Side-chain swaps in a minibinder against a DUF6883 domain-containing protein

Target, a DUF6883 domain-containing protein from Bacillota: MGGRGASSYRVIKRLKNYQRATIPRHKMTDYLLNPNGDKNKADFFKTLGYNMKNRERLKKDILAKLKMNKALSYGKNINGDEVFQVNMLLGISKKRMVATGWVIPKGSKAPRLVTAYHNKKLKGRSKQ

Starting binder, 70 residues: GLSLEEAIAELAKRGVKDADAVRAAMKKVLVDLQIEPNYNPENPEAPLKKFSVDYYYRAYKRYKAEQAAQ

The site spanned helices, strands and loops of the target. Binder helix 2 and the loop after it lay against the strands, around target V114, T115 and Y117, while binder D32 and E36 formed salt bridges with target R112 and K41, respectively. Binder helix 4 faced target H26, D30 and Y31, and the loop before it reached target N36. Nothing was tested in the laboratory; all structures and effects on binding were computed.

Mutant 1. The swaps modeled here were P37I/S52Q, and they appeared to impair binding severely. Both lay in binder loops, where P37 had rested against target Y117 and S52 had hydrogen-bonded to the backbone of target N36. The mutant could not be placed reliably on the target. Losing a rigid proline or crowding a small serine's position may have been responsible.

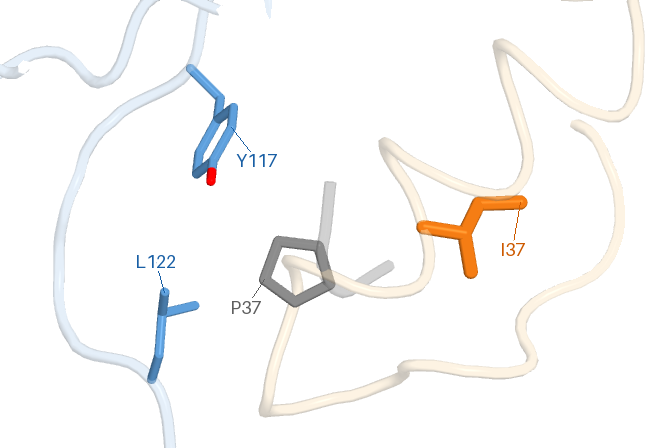
P37I overlaid on the earlier pose near target Y117 and L122, with the old side chain gray, the new one orange and target residues blue. Dashes in these pictures mark polar contacts in a single prediction; the text follows the consensus of the predictions, so the two can differ.

Mutant 2. For V31T/D54E/R58N, the predicted binding outlook was strongly negative. Binder V31, in helix 2, had leaned on target N77 and I78. In binder helix 4, R58 had formed a salt bridge with target D30, whereas D54 had no consistent partner. No dependable complex emerged, so the damage could not be traced to one swap.

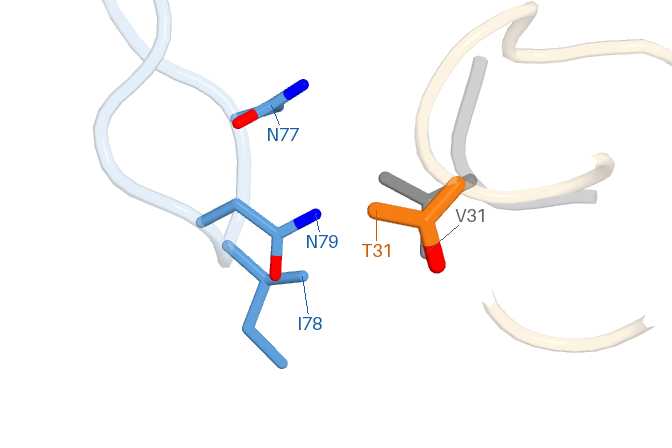
V31T overlaid on the earlier pose, with target N77, I78 and N79.

Mutant 3. The grip of the P37V/N40H/R62S mutant on the target was predicted to loosen greatly. Binder P37 had met target Y117, and binder R62 in helix 4 had lain against target H26 while pairing with target D30. Binder loop residue N40 had made no lasting contact. The new arrangement was uncertain, but serine lacks both the reach and the charge that arginine had used.

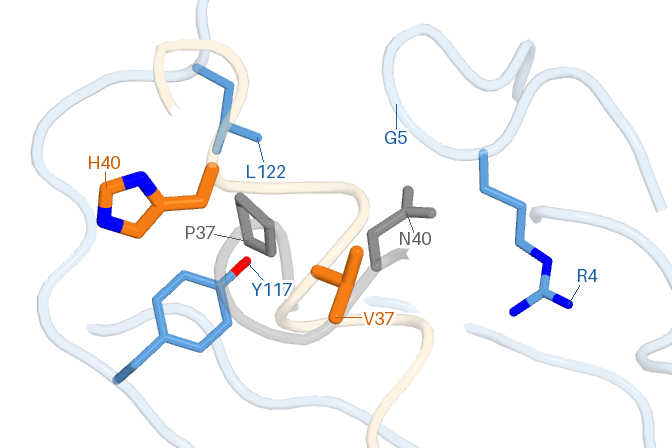
N40H and P37V overlaid on the earlier pose, with target R4, G5, Y117 and L122.

Mutant 4. Engineered into the starting design, D32L/Q34M/R58F sharply weakened predicted binding. Hydrophobic side chains replaced two salt-bridging binder residues: D32, which had paired with target R112, and R58, which had paired with target D30. Binder Q34 in helix 2 had no regular partner. The mutant found no convincing placement, plausibly because neither replacement could complement those charges.

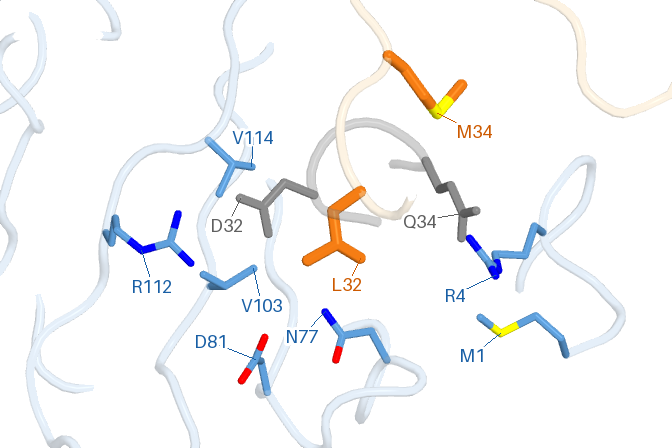
D32L and Q34M overlaid on the earlier pose, with target D81, R112 and V114 among the residues drawn.

Mutant 5. The model next covered V31T/E42K/P47S, which appeared to enhance binding greatly. Binder T31, similar in size to valine but polar, only grazed target N77 and N79, and the binder shifted on the site. Binder D32 gained a salt bridge with target K27 and escaped the like charge of target D81, while binder I35 settled against target V114 and T115. Binder L33 and E36 lost their packing against target Y31 and Y117, respectively. The better charge environment of binder D32 may explain the gain. However, binder positions 42 (loop) and 47 (helix 3) had no stable target contact before or after, and the contacts did not reveal which swap caused the shift. All three were carried forward.

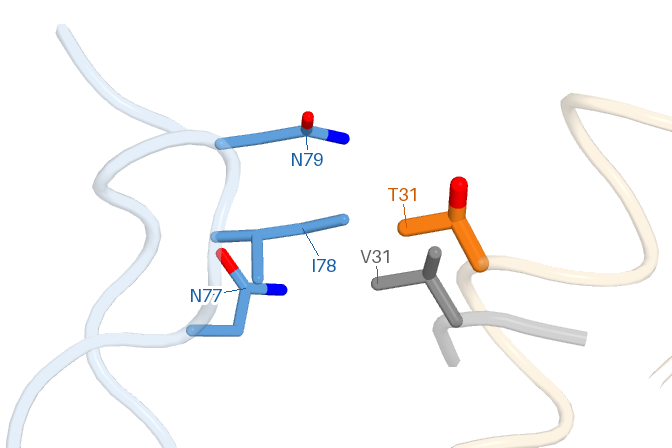
V31T with target N77, I78 and N79.

Mutant 6. The computed binding outlook for D54Y/R58N was positive relative to mutant 5. Binder D54 had only brushed target N36, whereas the broad ring of Y54 packed against it, and binder S52 gained a hydrogen bond to the same asparagine. Binder N58 gave up the salt bridge with target D30, although binder R62 kept its own. Closer contact around target N36 probably outweighed that loss. Both swaps were kept. The best design so far thus contained V31T and R58N from mutant 2, suggesting that the earlier failure arose from D54E or from the different sequence background.

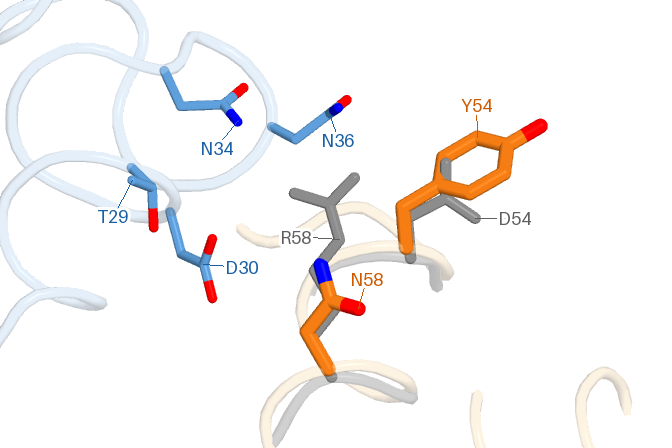
R58N and D54Y with target T29, D30, N34 and N36.

Mutant 7. With I35D/R62Q, the modeled grip became much looser than that of mutant 6. Binder I35 had fitted against target G101, V114 and T115. Aspartate kept only the V114 contact among these, though it formed a salt bridge with target R4. Binder Q62 still touched target H26 but could not form a salt bridge with target D30, and binder K50 lost hold of target Y31. The new charge pair apparently did not repay these losses.

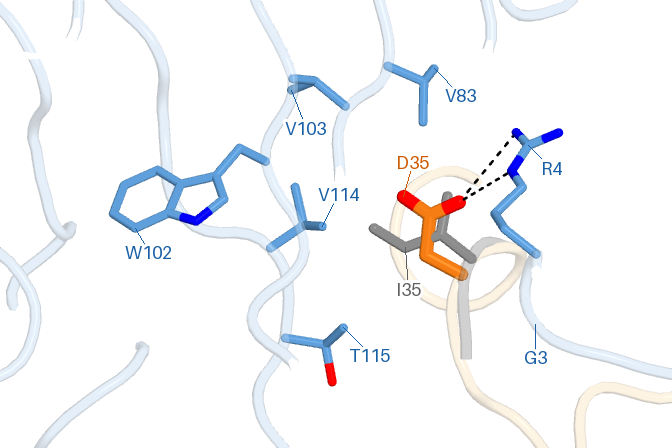
I35D with target residues including R4, V83, V114 and T115.

Mutant 8. Introduced into the best design so far, D32W/Q34L/S52F greatly reduced predicted binding and left no trustworthy pose. Binder D32 had bridged target K27 and R112, and binder S52 had held target N36 through hydrogen bonds, including one between their backbones. Binder Q34 had merely skimmed target G2. Bulky aromatic rings were probably poor substitutes at the two small polar positions.

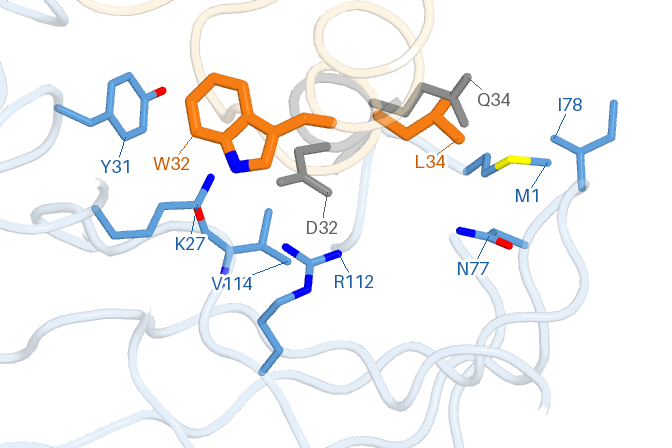
D32W and Q34L overlaid on the earlier pose, with target residues including K27, Y31, R112 and V114.

Mutant 9. When E36L/R62V was modeled, it appeared to impair binding heavily. Binder loop residue E36 had hydrogen-bonded to target Y31 and T115 and paired with target K41. Leucine can do none of this, nor can valine replace the salt bridge from binder R62 to target D30. These losses offered a likely explanation, although the mutant's own contacts were unresolved.

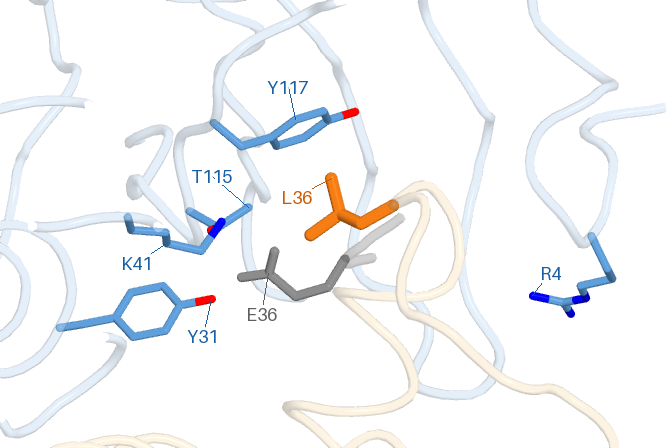
E36L with target R4, Y31, K41, T115 and Y117.

Mutant 10. For L33M/K50G, the expected effect on binding was strongly negative. Binder M33 in helix 2 reached target Y31 more fully than leucine had. Binder loop residue K50, however, had hydrogen-bonded to that tyrosine and formed a salt bridge with target D38, despite lying near the positive target K41. Glycine only brushed target N36 and G37, and binder S52, Y54 and Y55 each lost a contact with that target loop. Removing the lysine probably unsettled this whole patch.

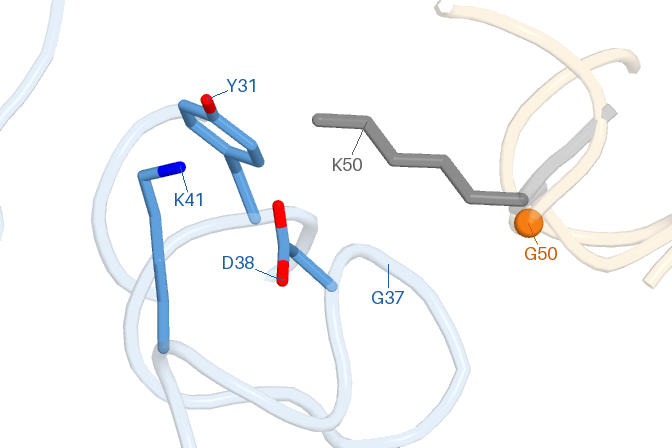
K50G with target Y31, G37, D38 and K41.

Mutant 11. The grip of the I35V/Y55F mutant was predicted to loosen. The shorter binder V35 retained target V114 and T115 but lost target G101 and the backbone hydrogen bond to target R4. Binder F55 in helix 4 kept the tyrosine's contacts with target D30 and G37 and added target Y31, while binder K50 lost packing and binder S52 lost a hydrogen bond. Both swaps were conservative, and either could have disturbed the fit.

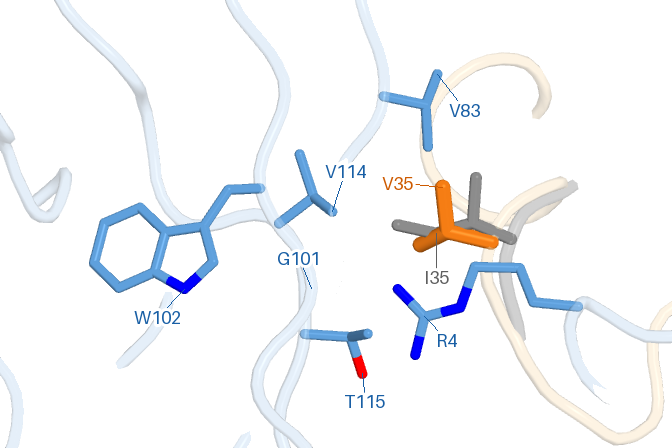
I35V with target residues including R4, G101, V114 and T115.

Mutant 12. Built into the best design so far, D32E/E36H/F51N weakened computed binding by a wide margin. Binder E32 kept its charge but was longer, H36 lacked the carboxylate that had paired with target K41, and N51 removed a loop ring that had rested on target Y31 and G37. With no reliable structure for the complex, their effects could not be separated.

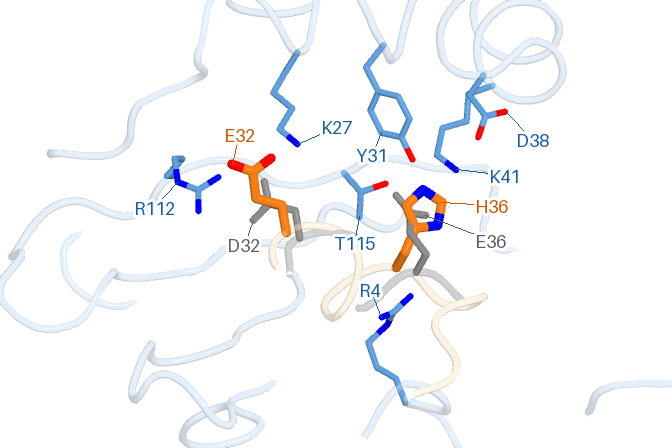
E36H and D32E overlaid on the earlier pose, with target residues including K27, Y31, K41, R112 and T115.

Mutant 13. The modeled swaps were I35M/N38G/K50G, and they appeared to impair binding greatly. Binder M35 spread toward target V83 and W102 but lost target T115 and the backbone bond to target R4. Binder loop position 38 had no steady partner in either form. Binder G50 again forfeited target Y31 and D38, a plausible cause shared with mutant 10, and the two glycines may also have made the loops too flexible.

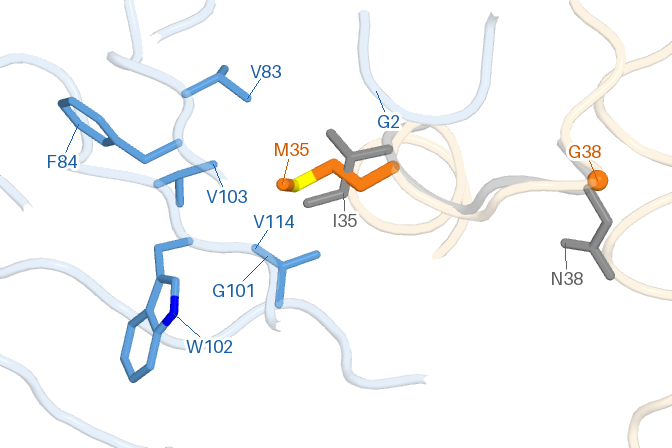
I35M and N38G with target residues including V83, G101, W102 and V114.

Mutant 14. The binding outlook predicted for D32S/E36F was very poor, and the binder took up no credible position. Together, the swaps removed the binder carboxylates that had engaged target K27, R112 and K41. The result was consistent with a need for negative charge opposite these basic residues.

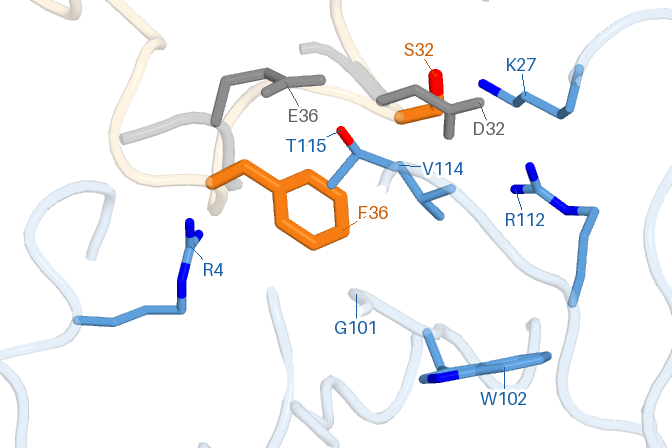
E36F and D32S overlaid on the earlier pose, with target residues including K27, R112, V114 and T115.

Mutant 15. With I35M/E36D/Y54D, the computed grip on the target slackened. Binder M35 made the same trade as in mutant 13. Binder D36 preserved the bonds to target Y31, T115 and K41, but its shorter side chain sat near the like charge of target D38. Binder D54 lost the ring's contact with target N36. Retaining the acid may explain why this decline was milder than in other mutants altered at binder position 36.

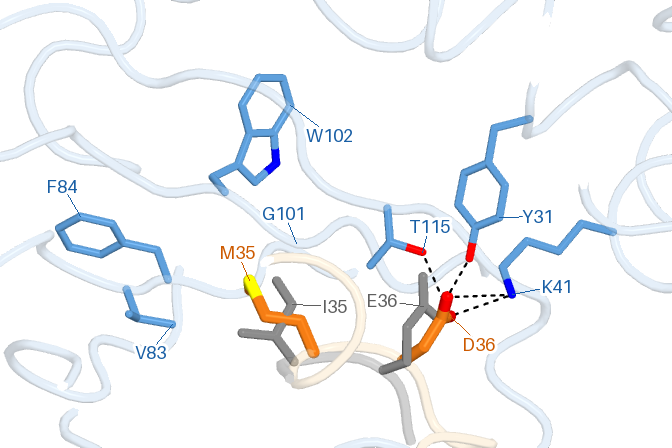
I35M and E36D with target residues including Y31, K41, V83, W102 and T115.

Mutant 16. Engineered into the best design so far, I35P/K50G loosened predicted binding drastically. Proline, which lacks a backbone NH and tends to distort helices, left binder position 35 touching only target V114. Binder G50 made no stable contact, and binder S52 lost most of its hold on target N36, though it gained a bond to that residue's backbone. New contacts from binder T31 to target N79 and from binder F51 to target D38 apparently did not compensate.

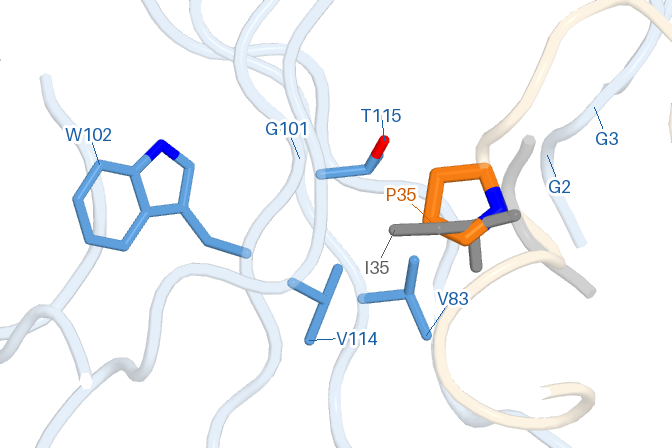
I35P with target residues including V83, G101, V114 and T115.

The best design overall was mutant 6, which carried V31T/E42K/P47S/D54Y/R58N. It was predicted to bind far better than the starting design, and its interface was modeled with confidence.

Final binder: GLSLEEAIAELAKRGVKDADAVRAAMKKVLTDLQIEPNYNPKNPEASLKKFSVYYYYNAYKRYKAEQAAQ

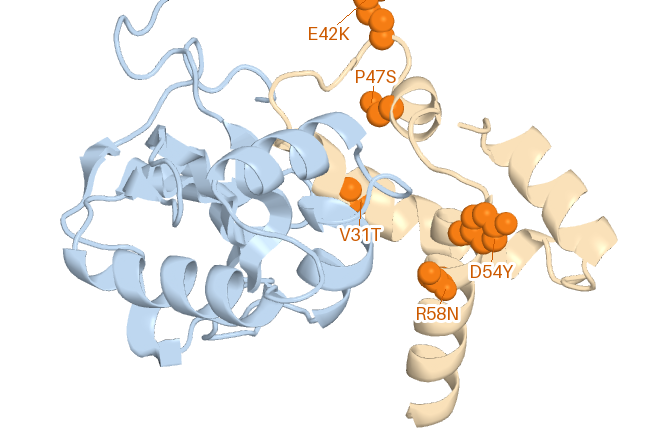
The final complex, with the target pale blue, the binder pale orange and side chains that differ from the start shown as orange spheres.

Because every mutant combined swaps, the preferences at single positions remained inferences. The predictions favored two binder acids: D32 between target K27 and R112, clear of target D81, and E36 reaching target K41, Y31 and T115. Beside them, they favored isoleucine at binder position 35 against target G101, V114 and T115, and proline at binder position 37 against target Y117.

Across the rest of the site, the predictions favored binder K50 for target Y31 and D38, a small hydrogen-bonding S52 for target N36, and aromatic rings at binder positions 51, 54 and 55 to cover target D30, Y31, N36 and G37. A long, positive binder R62 suited target H26 and D30, whereas arginine at binder position 58 was dispensable alongside Y54. The predictions argued against removing the charges at binder positions 32, 36 and 62, putting glycine at 50, enlarging 52, or replacing I35 with a shorter, charged or differently shaped side chain.